Designing a minibinder against CutA1

The target is CutA1, a divalent ion tolerance protein from Desulfovibrionales. Its binding site spans two helices, the loops beside them and neighboring strands.

Target sequence: MGQILVYMTFPDQKTATRIGRALLEKRLVACVNILPQVQSMYWWEDEIQHETEVIVLAKTAQTLFEPLKTCVLGLHPYEVPCIVALALGHGHEPFLQWVDKQTRDRLEKCPQNELTGLKKRS

Starting binder, 82 residues: NLKEIMAIFKAARKFIKFVQKALAAGDLTNDELSELIKESRELAREVSRIKRKNNGDPKIDAFAESILRELYYVHVDLALAQ

Co-folded model of the target and the binder:
Amino acid sequence: MGQILVYMTFPDQKTATRIGRALLEKRLVACVNILPQVQSMYWWEDEIQHETEVIVLAKTAQTLFEPLKTCVLGLHPYEVPCIVALALGHGHEPFLQWVDKQTRDRLEKCPQNELTGLKKRS
Amino acid sequence: NLKEIMAIFKAARKFIKFVQKALAAGDLTNDELSELIKESRELAREVSRIKRKNNGDPKIDAFAESILRELYYVHVDLALAQ
């Protein structure tokens, strides 16, 4: 199973940081890089727009793309935000394993797995 | 014209203050949150359009930019509350 680099844009650093933090807290991404200034030019309603935006690069498991996208769509202030992914073809293997660990652990590391079935049922 | 533009900015600031107050009270339903999220996007679209059409006027540009940032912030606040 592979890892992906997810490229996203946000209107400013505060918004990028707040949404990036939310993704980390939900274990939807292993880490994010926040690049504070990008000059964006694009067509919108038949006019070329020019804006300063913020790029977020996230690393996560490919299987988490859809829940990540759903979460970002719910939080993002844009109607049509940029959310795209690139498959990571080659990587430093311990880093790739770390990415998997950070995004898998919310389901696999119950501190007391054998106690999960011992909930009191009165 | 400038009077109409400033009225829109005033309405957007009034919306922002309303949302901040309502979120602090903590009694918004999911339906109310959804409607406020929709309104925040519509206001942001309108203020963005004003900014584009008046990009040579530094006063309008500064007001619009300030208002857009506040609208984006309350949008995220509303979405996180939902």

All structures and binding effects here are predicted by computer, not measured in a laboratory. Each variant makes replacements in the reference, meaning the best binder so far, initially the starting design.

Q: Binder His75, on helix 3, hydrogen-bonds to the backbone of target His76 and rests on target Pro77. Is His75→Asn predicted to strengthen or weaken binding?

A: Predicted to weaken it greatly. No reliable bound structure emerges. The shorter asparagine probably cannot supply both the hydrogen bond and the ring's packing.

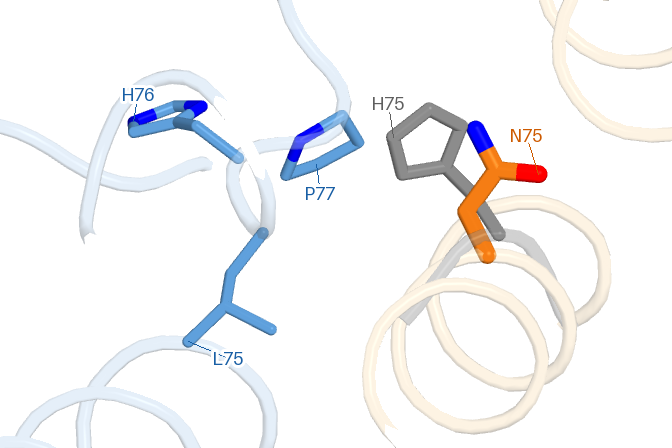
His75→Asn laid onto the reference pose, with the old side chain gray, the new one orange and target Leu75, His76 and Pro77 blue. Only one of the repeated predictions is pictured each time, with dashes for its possible hydrogen bonds; a bond that most other predictions lack is treated as absent in the text.

Q: Binder Arg52 touches target Gln49, Tyr72 lies against target Pro11, Pro77 and Tyr78, and Tyr73 meets target Asp12, Lys14 and Arg18. What does Arg52→Leu/Tyr72→Leu/Tyr73→Gly do to the interaction?

A: It sharply loosens the predicted interaction, leaving the binder's placement uncertain. Lost aromatic packing and a helix-destabilizing glycine may both contribute.

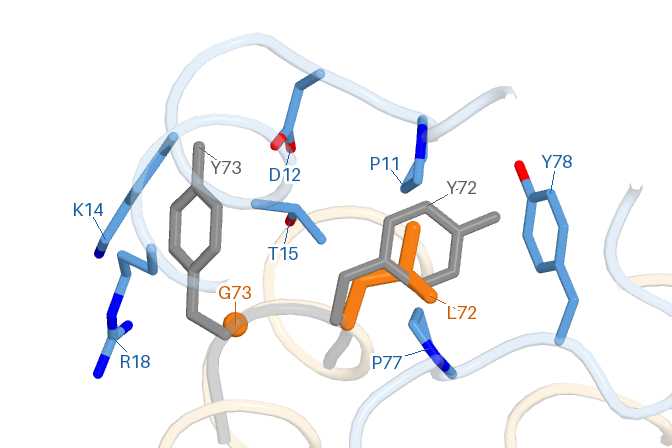
Tyr72→Leu/Tyr73→Gly near target Pro11, Asp12, Lys14, Arg18, Pro77 and Tyr78.

Q: Binder Asp77 forms a salt bridge with target Arg18. Tighter or looser binding after Asp77→Trp?

A: Much looser, by prediction, with no dependable docking. Tryptophan removes the charge pairing and may be too bulky here.

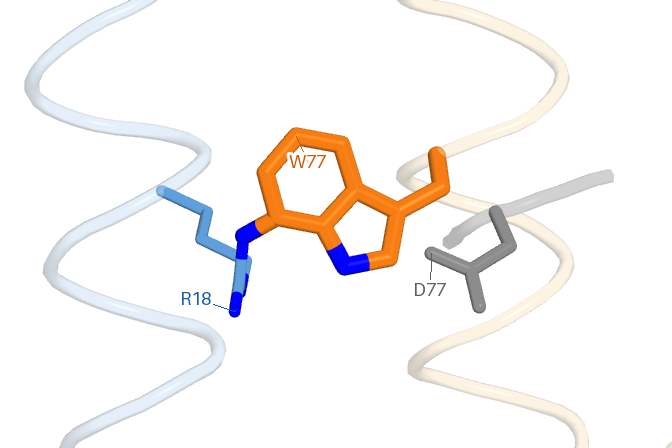
Asp77→Trp beside target Arg18.

Q: Binder Lys53 has no steady partner, while His75 holds target His76 and Pro77. Is Lys53→Glu/His75→Ser bad news for binding?

A: Yes, predicted binding suffers. The new contacts are uncertain, but losing the histidine's hydrogen bond and packing is a plausible cause.

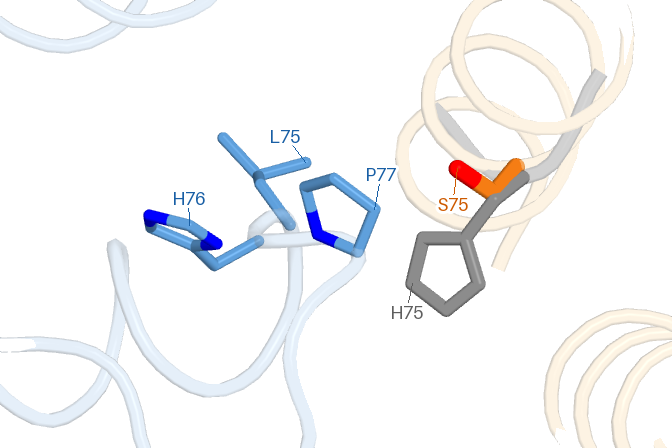
His75→Ser laid onto the reference pose, near target Leu75, His76 and Pro77.

Q: Binder Arg45, on helix 2, makes a salt bridge with target Glu79. Is Arg45→Lys expected to strengthen or weaken binding?

A: Neither; predicted binding stays about the same, and the reference stands. Lysine keeps the bridge and lies against the glutamate, so either positive side chain seems to serve.

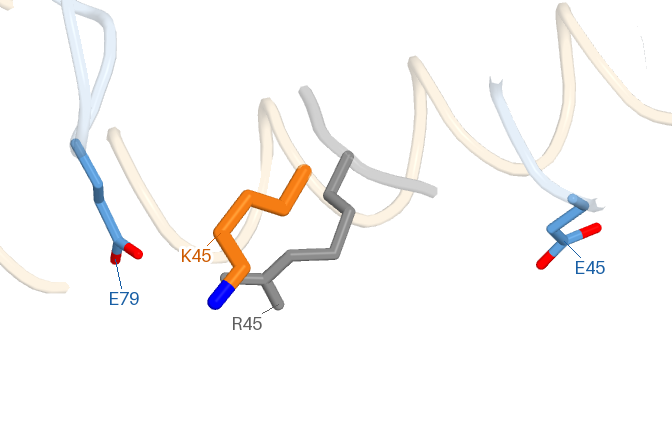
Arg45→Lys with target Glu45 and Glu79.

Q: Binder Arg52 touches target Gln49, Lys53 lacks a stable contact, and Val76 leans on target Arg18. What does Arg52→Lys/Lys53→Asp/Val76→Met do to the interaction?

A: It greatly loosens the modelled interaction. Without a trustworthy complex, contacts cannot show which replacement is responsible.

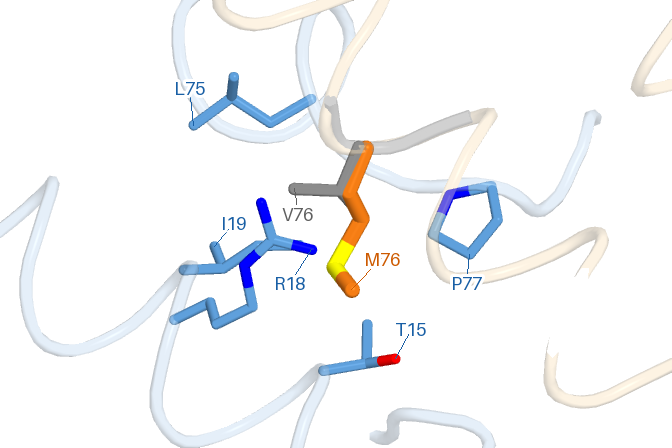
Val76→Met laid onto the reference pose, near target Thr15, Arg18 and Ile19.

Q: Binder Arg52, on helix 2, lies against target Gln49. Tighter or looser after Arg52→Ala alone?

A: Neither, really, in the prediction, so the reference keeps arginine. Alanine touches target Trp44 and Glu45 instead, suggesting that the long, charged side chain is dispensable in this design.

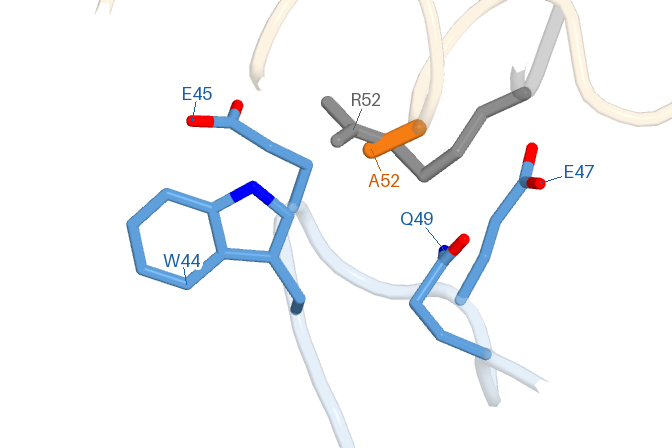
Arg52→Ala among target Trp44, Glu45, Glu47 and Gln49.

Q: Binder Arg41, on helix 2, hydrogen-bonds to the backbone of target His76. Is Arg41→Ile bad news for binding?

A: Yes, computed binding suffers badly, and the binder finds no convincing position. Isoleucine's side chain is shorter and cannot donate a hydrogen bond, which likely costs an anchor.

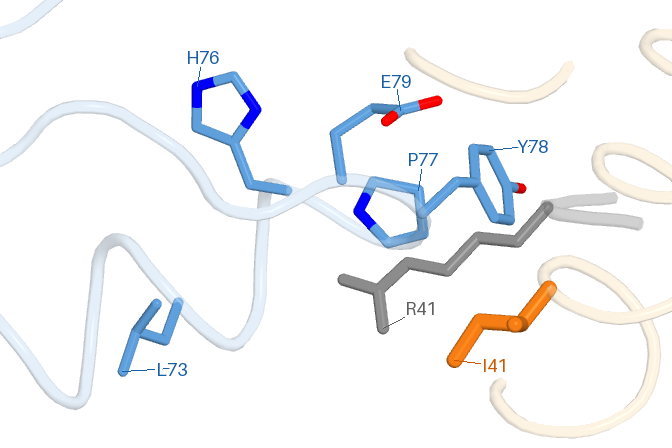
Arg41→Ile near target Leu73, His76, Pro77 and Glu79.

Q: Binder Arg41 bonds to target His76, Asp77 pairs with target Arg18, and Ala79 sits against target Leu75. Is Arg41→Lys/Asp77→Thr/Ala79→Gly predicted to strengthen or weaken binding?

A: Predicted to weaken it severely, with no clear bound arrangement. All three contacts may be compromised, and their effects cannot be separated.

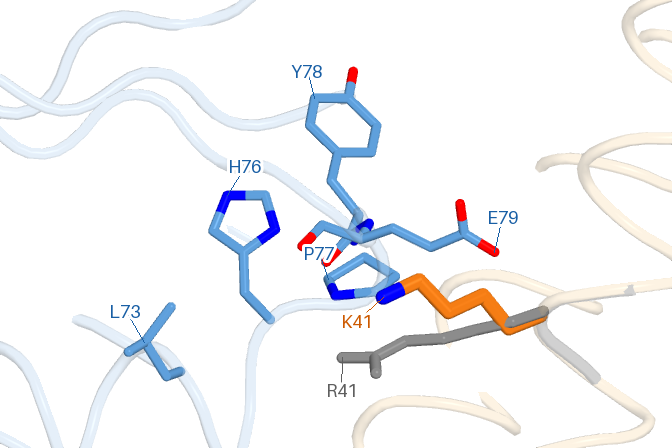
Arg41→Lys laid onto the reference pose, near target Leu73, His76 and Glu79.

Q: Binder Ala44 and Ser48, on helix 2, make no lasting contact with the target. What does Ala44→Ile/Ser48→Arg do to the interaction?

A: It greatly tightens the predicted interaction, and this variant becomes the reference. Ile44 packs against target Pro77, while Arg48 forms a salt bridge with target Glu51 and hydrogen-bonds to target Tyr78. The longer side chains appear to reach unused surface, though neither can take sole credit. Elsewhere, binder Arg41 and Arg52 gain hydrogen bonds to target Gly74 and Tyr42 respectively, while binder Arg69 loses its salt bridge to target Asp12.

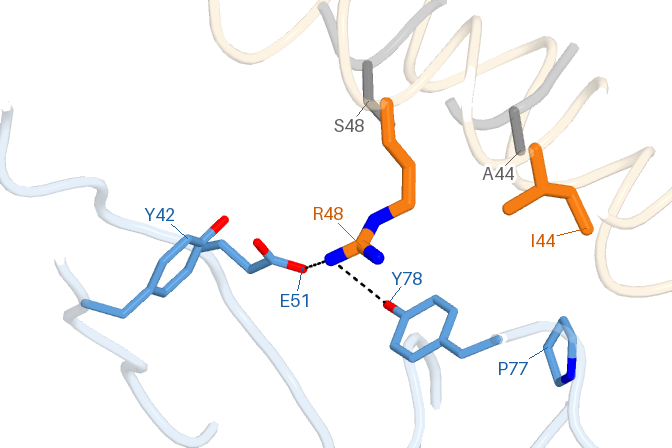
Ala44→Ile/Ser48→Arg with target Tyr42, Glu51, Pro77 and Tyr78.

Q: Binder His75 now hydrogen-bonds to the backbones of target Leu75 and His76 and still touches target Pro77. Tighter or looser after His75→Leu?

A: Far looser, as modelled. Leucine keeps the proline contact but loses both hydrogen bonds, suggesting that hydrophobic packing alone is not enough.

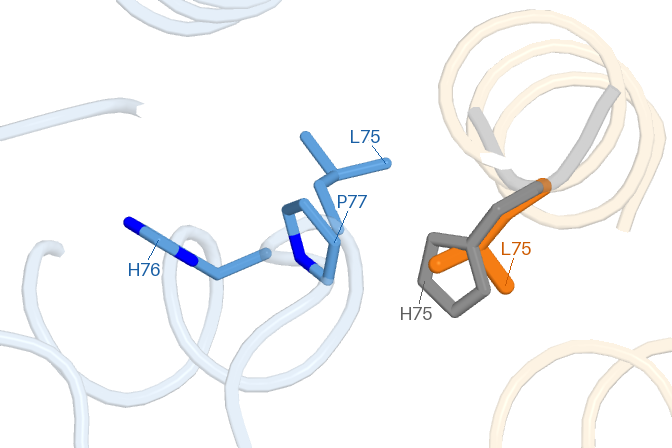
His75→Leu beside target Leu75, His76 and Pro77.

Q: Binder Lys53 now rests on target Trp44, and Asp77 pairs with target Arg18. Is Lys53→His/Asp77→Ser bad news for binding?

A: No, the prediction is neutral, and the reference stays. Histidine keeps the tryptophan contact, and serine hydrogen-bonds to the arginine. A small polar group can apparently stand in for the salt bridge.

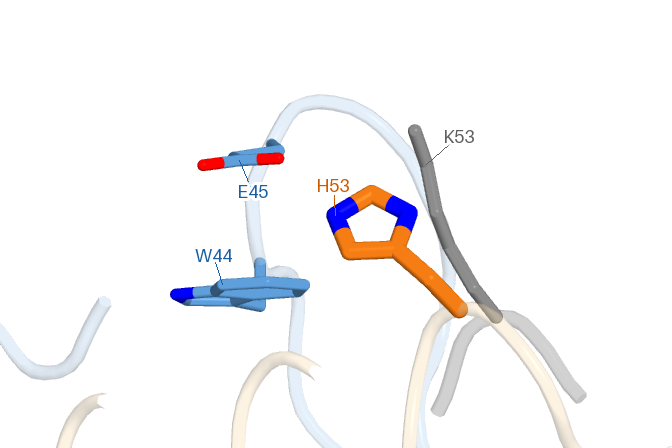
Lys53→His with target Trp44 and Glu45.

Q: Binder Arg45 pairs with target Glu79, and His75 bonds to the target backbone. Is Arg45→Ser/His75→Thr expected to strengthen or weaken binding?

A: Expected to weaken it. Serine has no steady partner, and threonine touches only target Pro77. The missing salt bridge and hydrogen bonds could both matter.

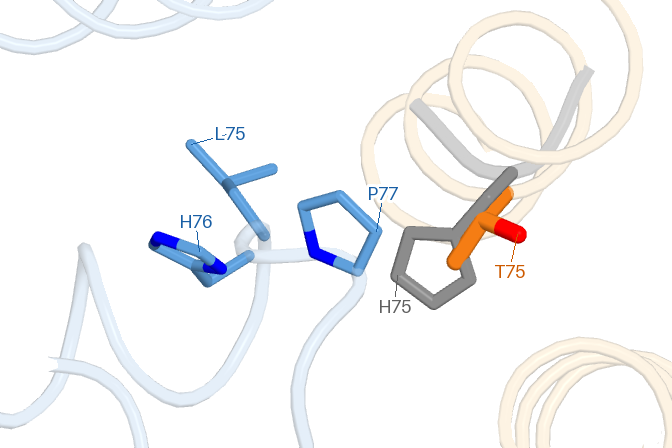
His75→Thr near target Leu75, His76 and Pro77.

Q: Binder Ile44 touches target Pro77, and Ala79 touches target Leu75. What does Ile44→Trp/Ala79→Val do to the interaction?

A: It loosens the computed interaction by a wide margin. Tryptophan adds contact with target Tyr78 and valine with target Gly74, but binder Arg41 loses its hydrogen bonds to target Leu73 and His76. The extra bulk may dislodge that anchor, and new bonds from binder Arg45 to the target backbone apparently do not compensate.

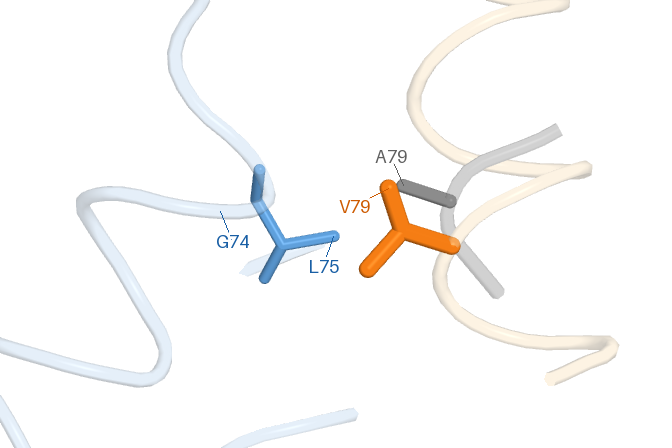
Ala79→Val beside target Gly74 and Leu75.

Q: Binder Ala79 meets target Leu75 near the end of helix 3. Tighter or looser after Ala79→Phe alone?

A: Much looser, the prediction says. Phenylalanine touches target Gly74 as well, the binder shifts, and one hydrogen bond from binder His75 moves from target Leu75 to Gly74. The ring probably needs more room than this spot offers.

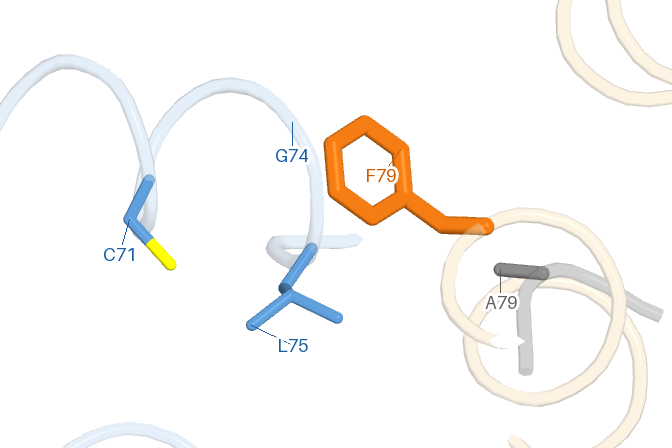
Ala79→Phe with target Cys71, Gly74 and Leu75.

Q: Binder Tyr73, on helix 3, lies against target Lys14 and Arg18, and its backbone hydrogen-bonds to that arginine. Is Tyr73→Asp bad news for binding?

A: No, good news: predicted binding rises, and this variant becomes the reference. Aspartate keeps the backbone bond and adds a salt bridge to target Lys14. Its negative charge likely suits this positive face of the target helix.

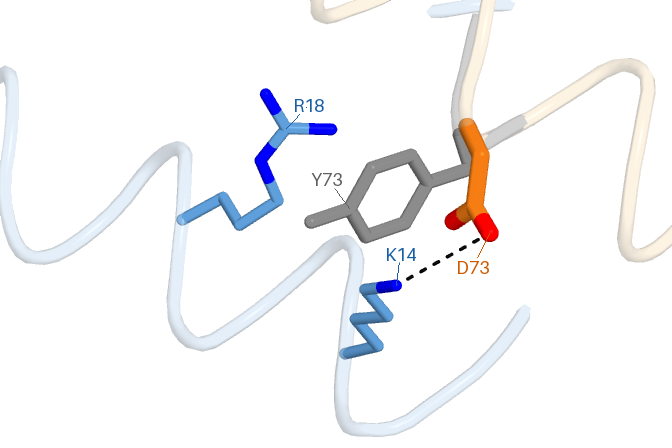
Tyr73→Asp beside target Lys14 and Arg18.

Q: Binder His75 bonds to the target backbone, and Val76 leans on target Arg18. Is His75→Phe/Val76→Asp predicted to strengthen or weaken binding?

A: Predicted to weaken it greatly. The new aspartate pairs with target Arg18, but binder Asp73 loses its backbone bond to that residue. Phenylalanine supplies a ring without histidine's hydrogen bonds. These losses probably outweigh the added salt bridge.

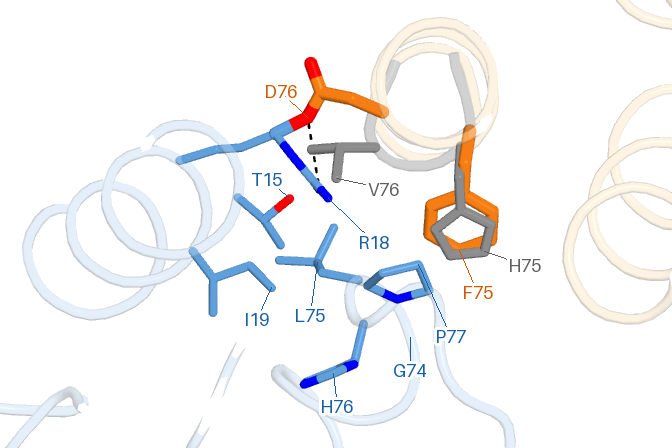
His75→Phe/Val76→Asp near target Arg18, Leu75, His76 and Pro77.

Q: Binder Glu42 on helix 2, Asn55 in the following loop and Asp61 on helix 3 all lack steady target contacts. What does Glu42→Lys/Asn55→Lys/Asp61→Val do to the interaction?

A: It tightens the predicted interaction, and all three replacements join the reference. Lys55 forms a salt bridge with target Glu47 and hydrogen-bonds to the backbone of target Ile48. Lys42 only grazes target Glu79, and Val61 has no regular partner. Both the loop contacts and a more positive charge near these glutamates may help, but no variant separates them.

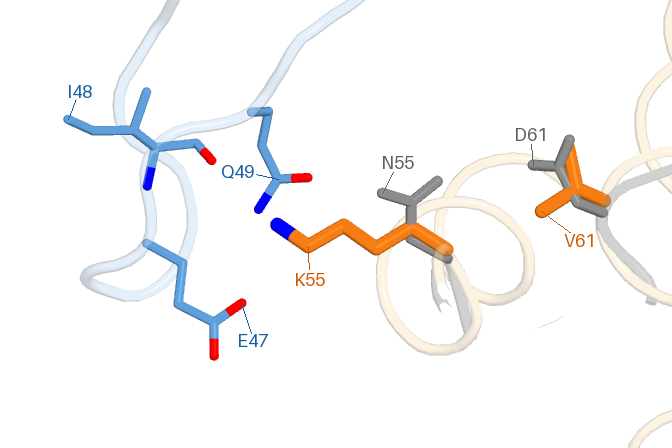
Asn55→Lys/Asp61→Val with target Glu47, Ile48 and Gln49.

The best design overall carries Glu42→Lys/Ala44→Ile/Ser48→Arg/Asn55→Lys/Asp61→Val/Tyr73→Asp. It is predicted to bind far better than the start, with a confidently modelled interface.

Final sequence: NLKEIMAIFKAARKFIKFVQKALAAGDLTNDELSELIKESRKLIREVRRIKRKNKGDPKIVAFAESILRELYDVHVDLALAQ

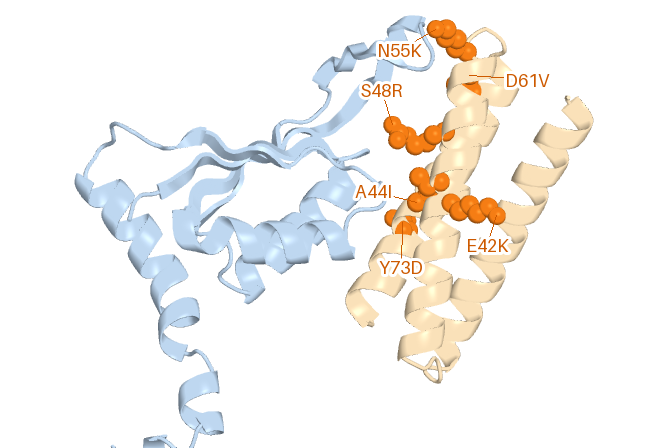
The whole final complex, with the target pale blue, the binder pale orange and side chains that differ from the start as orange spheres.

The predictions favor a binder that hydrogen-bonds to the target backbone between Leu73 and His76 through its own Arg41 and His75. Around these anchors, binder Ile44 and Tyr72 cover target Pro77, while a small Ala79 and its neighbor Leu80 meet target Leu75.

They also favor matching charges: positive side chains at binder positions 45, 48 and 55 for target Glu79, Glu51 and Glu47, and aspartate at 73 for target Lys14. Binder position 77 appears to accept aspartate or serine opposite target Arg18, and positions 52 and 53 show some tolerance. The predictions argue against giving up the hydrogen bonds at binder positions 41 and 75, or placing large rings at 77, 79 and possibly 44.